Student: A phenylalanine sits among leucines and arginines on a helical face of our target, a bacterial anti-sigma factor antagonist. How does the starting nanobody meet it?

Target: MEINITQKDNLQIATIKGDIDSSVASEVTETIVPLVTENAKIILDMTEVEYMSSAGLRILLSTHRQATAKEAKLILVGLSEDIKDTMSVTGFLDFFTVSDSIDDAKKQLEG

Starting binder: EVQLVESGGGLVQAGGSLRLSCVASGINMDENILAWYRQPPGNERDWVATILGDEPQYADSVKGRFTVSRDNAKNTLYLQMNSLEPEDTATYYCWDLEHEIWGQGTLVTVSS

This is the structural model for those sequences.
């Protein structure tokens, strides 16, 4: 599992490659949570994430709660159909703003 | 051991109200995500409501009528059901995301 952070202006893009499970939960949290600053704009690029356990979903939901508290905007990009289906049937997908690509996510953040 | 126990189901007239409870054992309510589902007779289990912190989400069919809430001191998830309709007849289940476990369910029957 790899995470790469790219920052431009007030936009932060975290690109995650590999599976997100309990064995990497602390690393993901420690890398992503500091990005959630007041009024921040955050894109989580999950295009190369094939599997996400319940631990991963909890990290996303916790990050969403922190973003809401800070009036930050969080967009998930590139969710696989399996992950999206799991989130949809459990009602969790509606908590998030999702996009198919980073370019679309950037347009959503512009307004 | 992780357990979910639902209660509060019963027979109610259309237009009535019921409050369901789900007591969670071995689960930290602050860190776990719990949801309500229901299974109408002869049908699949359908999502009803989820609460994340103080942020609820509802299925369209129950918005405005149902309210999900939690009490961390009692380690309990609630579902307040108002303006009940016969279509709400189902076994209602509590579900825990982290452990992927279900409770045994509590039956709600709404008669006309």
């Amino acid at each position: 599992m790899e995470i790469n952070i790219t920052q431009k202006d007030n936009l932060q893009i975290a690109t995650i490659k590999g599976d997100i499970d309990s064995s990497v939960a602390s690393e993901v949290t420690e890398t992503i949570v500091p990005l959630v600053t007041e009024n921040a704009k955050i894109i989580l690029d999950m295009t190369e994430v094939e599997y996400m356990s319940s631990a991963g979903l909890r990290i996303l939901l916790s990050t969403h709660r922190q973003a809401t508290a800070k009036e930050a905007k969080l967009i998930l990009v590139g969710l696989s159909e399996d992950i999206k289906d799991t989130m949809s049937v459990t009602g969790f997908l509606d908590f998030f703003t999702v996009s198919d690509s980073i370019d679309d996510a950037k347009k959503q953040l512009e307004g | 051991e992780v357990q979910l126990v639902e209660s509060g189901g019963g027979l109610v007239q259309a237009g009535g109200s019921l409050r369901l409870s789900c007591v969670a054992s071995g689960i930290n309510m602050d860190e776990n995500i719990l949801a309500w589902y229901r299974q109408p007779p002869g049908n699949e289990r359908d999502w009803v409501a989820t609460i994340l912190g103080d942020e609820p989400q509802y299925a369209d069919s129950v918005k405005g009528r149902f309210t999900v809430s939690r009490d961390n001191a009692k380690n309990t998830l609630y579902l307040q059901m108002n303006s009940l309709e016969p279509e709400d007849t189902a076994t209602y289940y509590c579900w825990d995301l982290e452990h992927e476990i279900w409770g045994q369910g509590t039956l709600v029957t709404v008669s006309s």

Tutor: That is target Phe92, and binder Ile33, Thr50, Trp95 and Leu97 gather around it. All structures and outcomes here are computed, with effects on binding inferred from modelled complexes rather than measured. Numbering runs sequentially along each chain, without an antibody scheme, and mutations are always in the binder.

Student: What does L52G do?

Tutor: Leu52, in CDR2, rests against target Arg65 and Phe95. The candidate ranks worse than the start, and the model cannot place it reliably. Glycine probably gives up useful packing and loosens the loop.

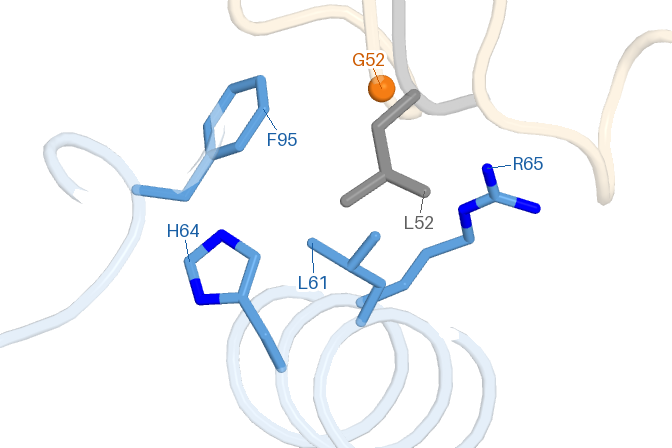
L52G near target Arg65 and Phe95, with the old side chain gray, the new orange and target residues blue. Dashes in these pictures mark polar contacts in a single prediction; the description keeps to bonds found in a majority of the models.

Student: And E31D+L52E+E55V+E98N?

Tutor: Glu31 has no steady partner, Leu52 touches target Arg65 and Phe95, Glu55 meets target His64 and Phe95, and Glu98 touches target Arg58. This set underperforms in silico, with no dependable pose. Putting charge beside a phenylalanine may hurt, but no mutation is isolated.

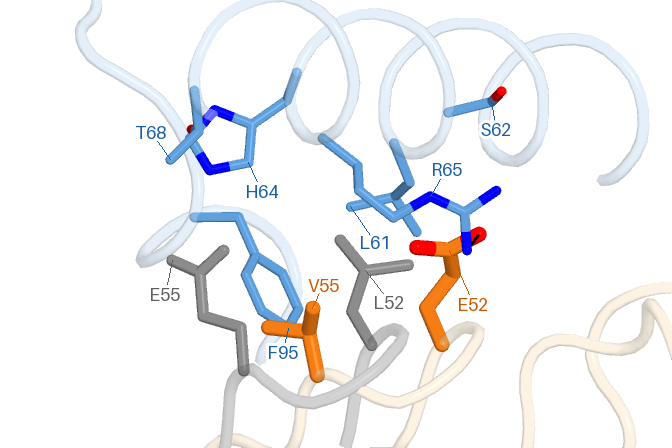
L52E and E55V beside target His64, Arg65 and Phe95.

Student: What about E98R alone?

Tutor: Glu98, in CDR3, lies against target Arg58. The ranking is essentially unchanged, so the start remains the running best. Arginine touches the same residue, suggesting that charge here matters little in this pose.

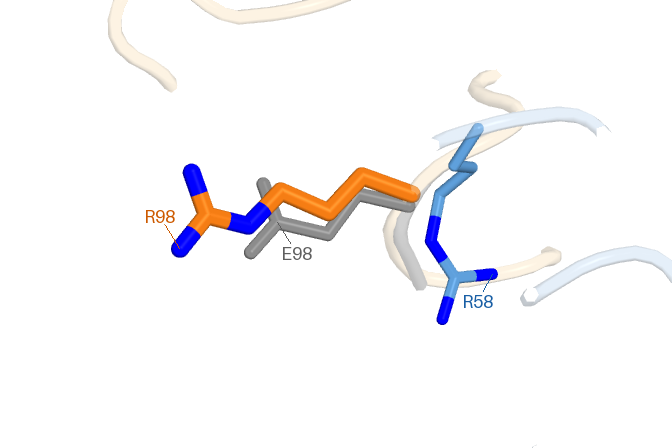
E98R next to target Arg58.

Student: How does I33L+L52G+P56T+E98Y fare?

Tutor: Ile33, in CDR1, contacts target Leu61 and Phe92, Pro56 has no steady partner, and Leu52 and Glu98 sit as before. The candidate ranks worse, and its placement is uncertain. L52G, already unfavorable alone, could be enough to explain that.

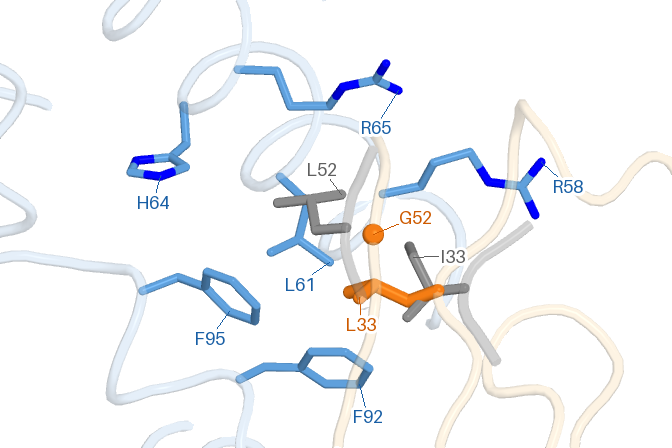
I33L and L52G near target Leu61, Arg65, Phe92 and Phe95.

Student: What happens with G53M?

Tutor: Gly53, in CDR2, only grazes target Arg65. The modelled interface improves greatly, making this the running best. Met53 lies against target Arg58 and Leu61, and its backbone hydrogen-bonds to target Arg65. The pose shifts too: the CDR1 backbone gains bonds to target Arg58 and Ser54, while binder Ile33 leaves target Leu61 and Phe92. Methionine's flexible, nonpolar chain probably supplies packing that favors this new seating.

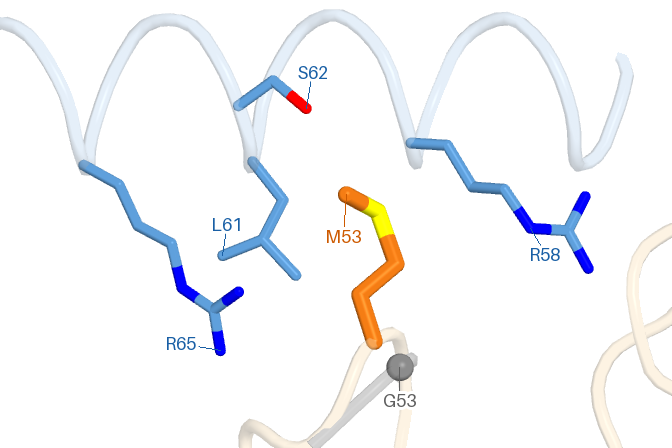
G53M among target Arg58, Leu61, Ser62 and Arg65.

Student: On that background, what of Q57D?

Tutor: Gln57, in CDR2, now lies across target Gly91, Phe92 and Phe95. By the model, the candidate is far less likely to bind, and no clear pose emerges. A short, charged side chain probably suits this aromatic patch poorly.

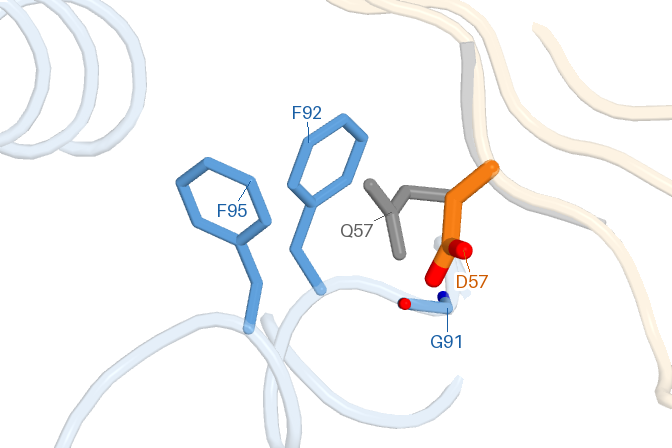
Q57D beside target Gly91, Phe92 and Phe95.

Student: And I33L+E55Q+L97Y+E98D?

Tutor: Ile33 touches target Ser54, Leu57 and Thr90. Glu55 forms a salt bridge with target Arg65 while lying on Leu61, Phe92 and Phe95. In CDR3, Leu97 touches target Thr86, and Glu98 hydrogen-bonds to target Ser54. The candidate outperforms the running best in silico, and all four mutations carry forward.

Leu33 reaches target Leu57 and Phe92, with a backbone bond to Ser54. Gln55 keeps the packing and hydrogen-bonds to target Arg65, perhaps sparing the cost of burying a charge. Tyr97 bonds to the backbone of target Met52 and covers Ser53, Leu57 and Thr86, while Asp98 retains the bonds to target Ser54. Binder Asn32 also gains a bond to target Arg58 as earlier CDR1 backbone bonds go. The credit belongs to the set.

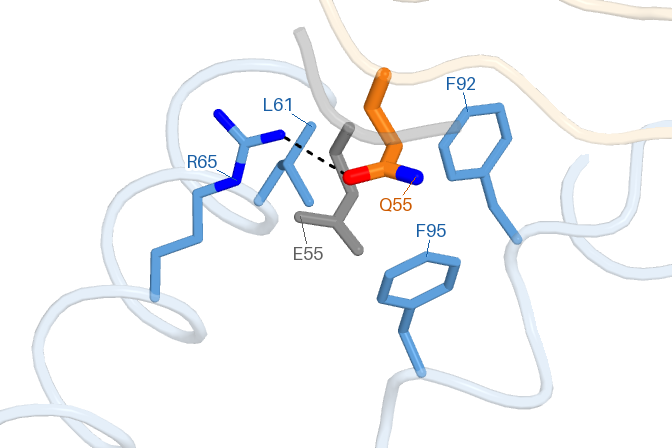
E55Q among target Leu61, Arg65, Phe92 and Phe95.

Student: What does D54W change?

Tutor: Binder Asp54, in CDR2, forms a salt bridge with target Arg65. The modelled interface deteriorates sharply. Tryptophan spreads over target Leu61, Ser62 and Arg65, but that apparently cannot repay losing the charge pair and the contacts of binder Asn32.

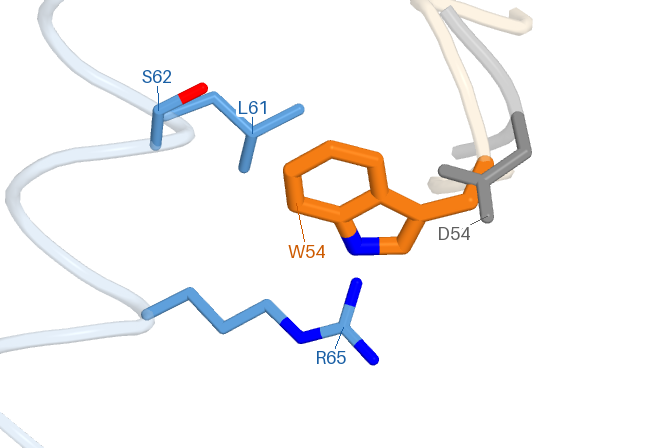
D54W beside target Leu61, Ser62 and Arg65.

Student: How about Y97I?

Tutor: Tyr97 bonds to the backbone of target Met52 and touches Ser53, Leu57 and Thr86. This candidate ranks worse. Isoleucine reaches only target Thr86 and Thr90, so tyrosine's reach and hydrogen bond both seem useful.

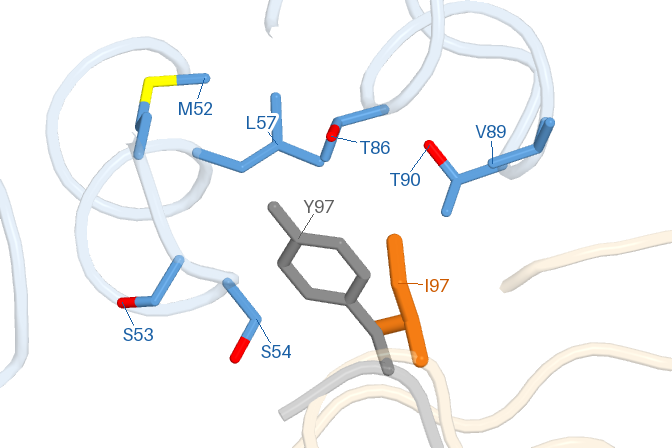
Y97I near target Met52, Leu57, Thr86 and Thr90.

Student: What comes of M53S+D54R+Q55G+Q57N?

Tutor: Met53 touches target Arg58, Asp54 and Gln55 engage target Arg65, and both glutamines lie on target Phe92 and Phe95. The candidate underperforms badly in silico, without a settled pose. Three shorter side chains and a positive charge facing an arginine are all plausible causes.

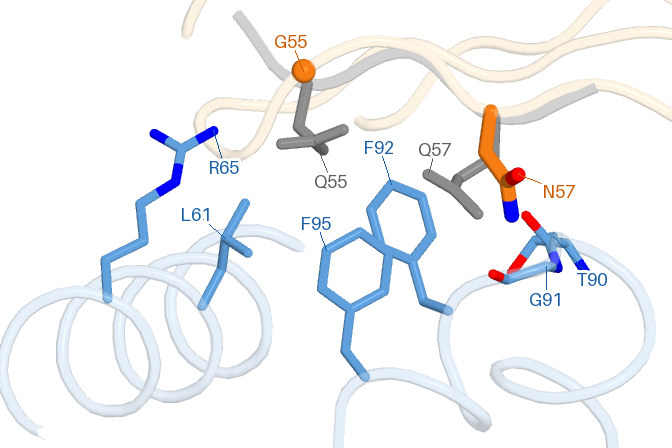
Q57N and Q55G near target Arg65, Gly91, Phe92 and Phe95.

Student: And Q57Y by itself?

Tutor: Gln57 hydrogen-bonds to the backbone of target Gly91, besides touching both phenylalanines. The model finds this candidate less likely to bind. Tyrosine still touches target Gly91 and bonds to Asp94, but loses the backbone bond and the phenylalanines. Glutamine's length and neutral amide appear to fit better than either aspartate or tyrosine.

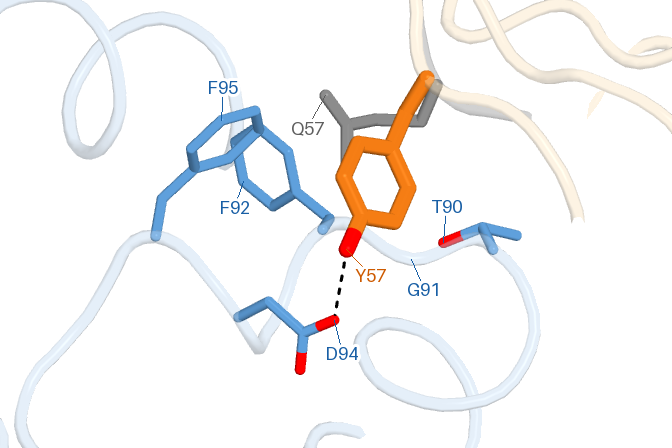
Q57Y with target Gly91, Phe92, Asp94 and Phe95.

Student: What about D54L?

Tutor: This again replaces the aspartate paired with target Arg65, and it ranks far worse. Leucine finds no steady partner, and binder Asn32 loses its contacts. Together with the tryptophan result, that points to the value of the salt bridge.

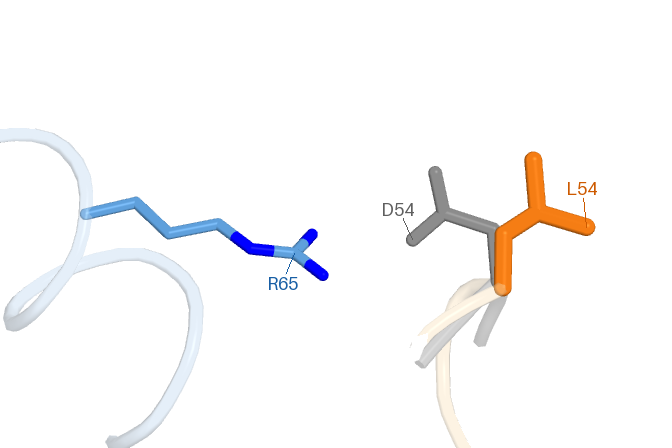
D54L next to target Arg65.

Student: How does T50S do?

Tutor: Thr50, in CDR2, bonds to the backbone of target Thr90 and touches Thr90 and Phe92. The modelled interface improves, and Ser50 joins the running best. Serine keeps the contacts with target Thr90 but leaves Phe92, while binder framework Tyr37 gains target Val89. Dropping a methyl group may let the surfaces settle closer.

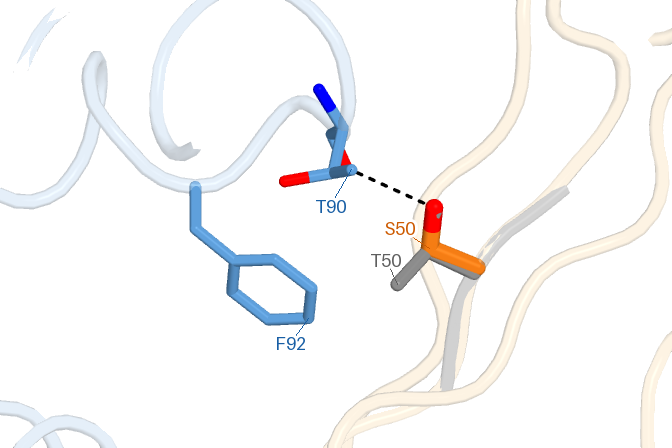
T50S beside target Thr90 and Phe92.

Student: And N32Y+M53D+Y97K+D98E?

Tutor: Asn32 bonds to target Arg58, Met53 lies on target Arg58 and Leu61, Tyr97 spans target Met52, Ser53, Leu57 and Thr86, and Asp98 bonds to target Ser54. The candidate ranks far worse. Asp53 gains a salt bridge with target Arg58 and Glu98 a bond to target Tyr51, but Tyr32 hardly reaches the target, and Lys97 keeps its backbone partner while covering less. Lost packing on target Leu57 and Leu61 may outweigh the polar gains.

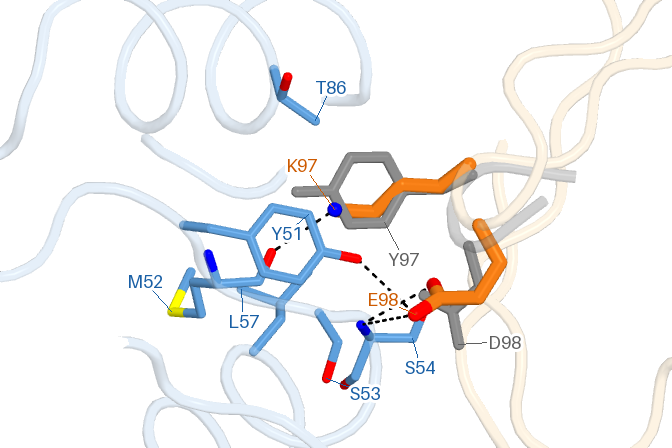
Y97K and D98E near target Tyr51, Met52, Ser54 and Thr86.

Student: What does L33V+S50Q+D54Y+Y97I give?

Tutor: Leu33 touches target Leu57, Thr90 and Phe92, while Ser50, Asp54 and Tyr97 engage target Thr90, Arg65 and Met52, respectively. Binding becomes much less likely, by the model, which finds no trustworthy placement. Replacing Asp54 and introducing Ile97 each hurt separately, so the other two mutations cannot be judged.

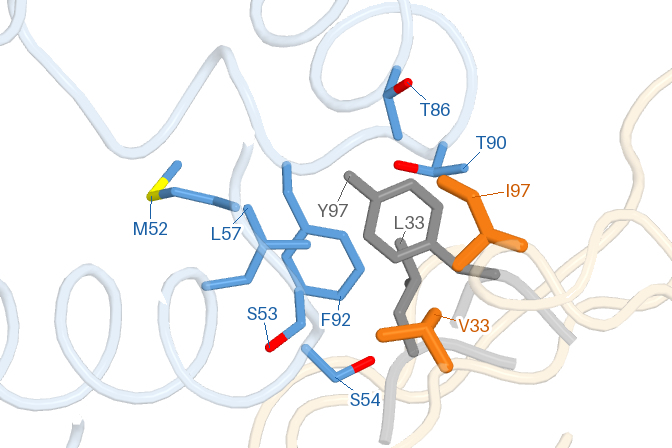
Y97I and L33V near target Met52, Leu57, Thr90 and Phe92.

Student: What about L52F?

Tutor: Binder Leu52 now nestles among target Leu57, Arg58, Leu61 and Phe92. The modelled interface deteriorates markedly. Phenylalanine trades target Leu61 for Ser54, and binder Asp54 loses its salt bridge. The ring is probably too bulky and displaces its neighbors.

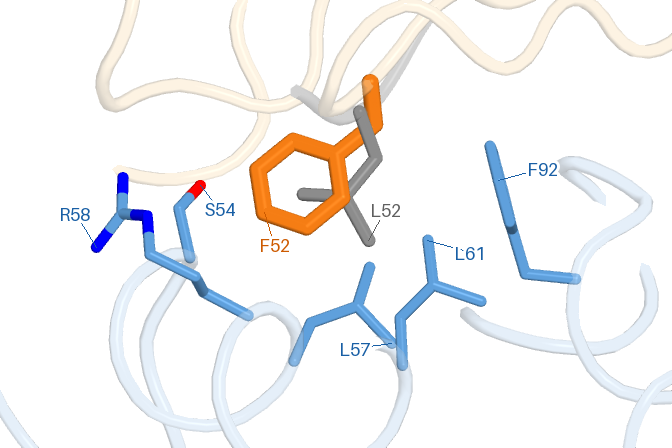
L52F among target Ser54, Leu57, Arg58, Leu61 and Phe92.

Student: How does N32Y+L33G+M53L+Y97D compare?

Tutor: Asn32 and Met53 contact target Arg58, while Leu33 and Tyr97 share target Leu57. This candidate underperforms by a wide margin in silico. Tyr32 touches target Ser22, Gly33 keeps only its backbone bond, Leu53 retains the packing and adds target Ser62, and Asp97 bonds to target Tyr51 and Ser54. Binder Tyr37 and Ser50 lose target Val89 and Thr90. Extra hydrogen bonds again seem a poor exchange for central packing.

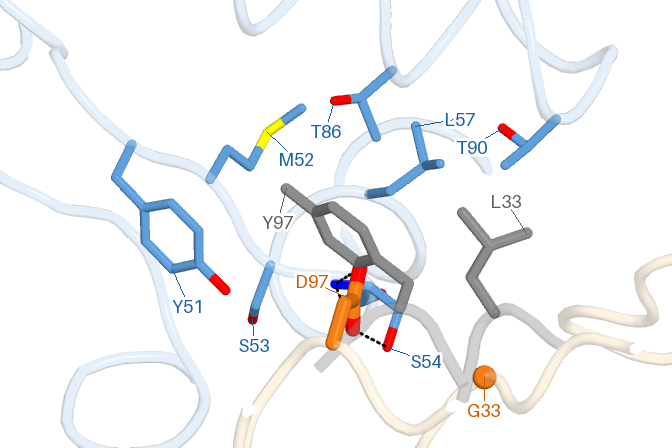
Y97D and L33G near target Tyr51, Ser54, Leu57 and Thr90.

Student: And E31R+S50I+L52I+W95I?

Tutor: Glu31 touches target Arg58, Ser50 and Trp95 meet target Thr90, and Leu52 sits by target Leu57, Leu61 and Phe92. The ranking is far worse, with no reliable pose to explain it. Charge repulsion, the missing hydroxyl or reshaped packing could each contribute.

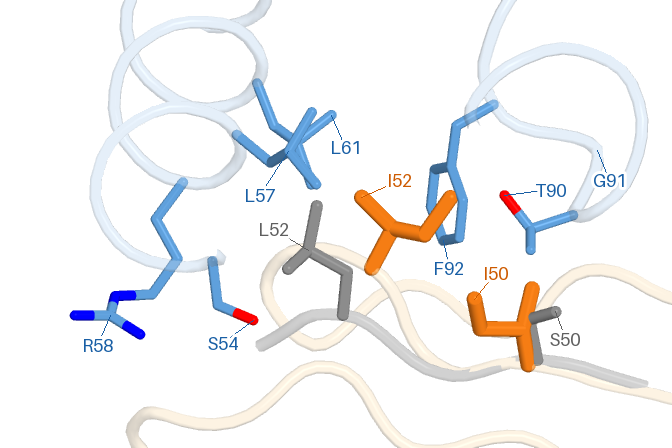
L52I and S50I near target Leu57, Leu61, Thr90 and Phe92.

Student: What does D98P do?

Tutor: Asp98 hydrogen-bonds to both the side chain and the backbone of target Ser54. The model rates the candidate far less likely to bind. Proline merely brushes target Tyr51 and Ser54. It cannot make those bonds, which probably matters more in this pose than at the start, when the position faces target Arg58.

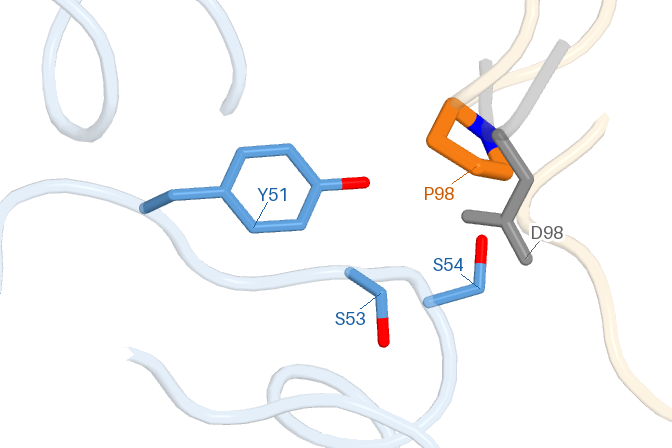
D98P beside target Tyr51, Ser53 and Ser54.

Student: Which design is best overall?

Tutor: The one carrying I33L+T50S+G53M+E55Q+L97Y+E98D. It ranks far better than the start, and its interface is predicted with confidence.

Final binder: EVQLVESGGGLVQAGGSLRLSCVASGINMDENLLAWYRQPPGNERDWVASILMDQPQYADSVKGRFTVSRDNAKNTLYLQMNSLEPEDTATYYCWDYDHEIWGQGTLVTVSS

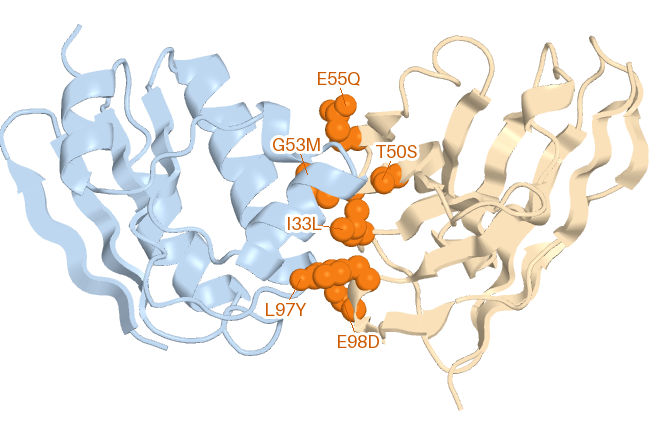
The final complex, with the target pale blue, the binder pale orange and side chains that differ from the start as orange spheres.

Student: So what does this target want from a binder?

Tutor: The predictions favor well-fitted nonpolar side chains over target Leu57, Leu61 and Phe92, supplied by binder Leu33, Leu52 and Met53. The methionine gives the largest gain from any single mutation. Neutral binder Gln55 and Gln57 cover target Phe92 and Phe95 while still making hydrogen bonds, and binder Tyr37, Trp47 and Trp95 lie along the target's stretch from Val89 to Gly91.

Around that center, the model prefers precisely placed polar groups: aspartate at binder position 54 for target Arg65, a small hydroxyl side chain at 50 for the backbone of target Thr90, tyrosine at 97 for the backbone of target Met52, and a hydrogen-bond acceptor such as aspartate at 98 for target Ser54.

It disfavors glycine or phenylalanine at binder position 52, hydrophobic replacements at 54, aspartate or tyrosine at 57, isoleucine at 97 and proline at 98. Above all, the predictions argue against adding new contacts at the expense of the central packing or the salt bridge to target Arg65.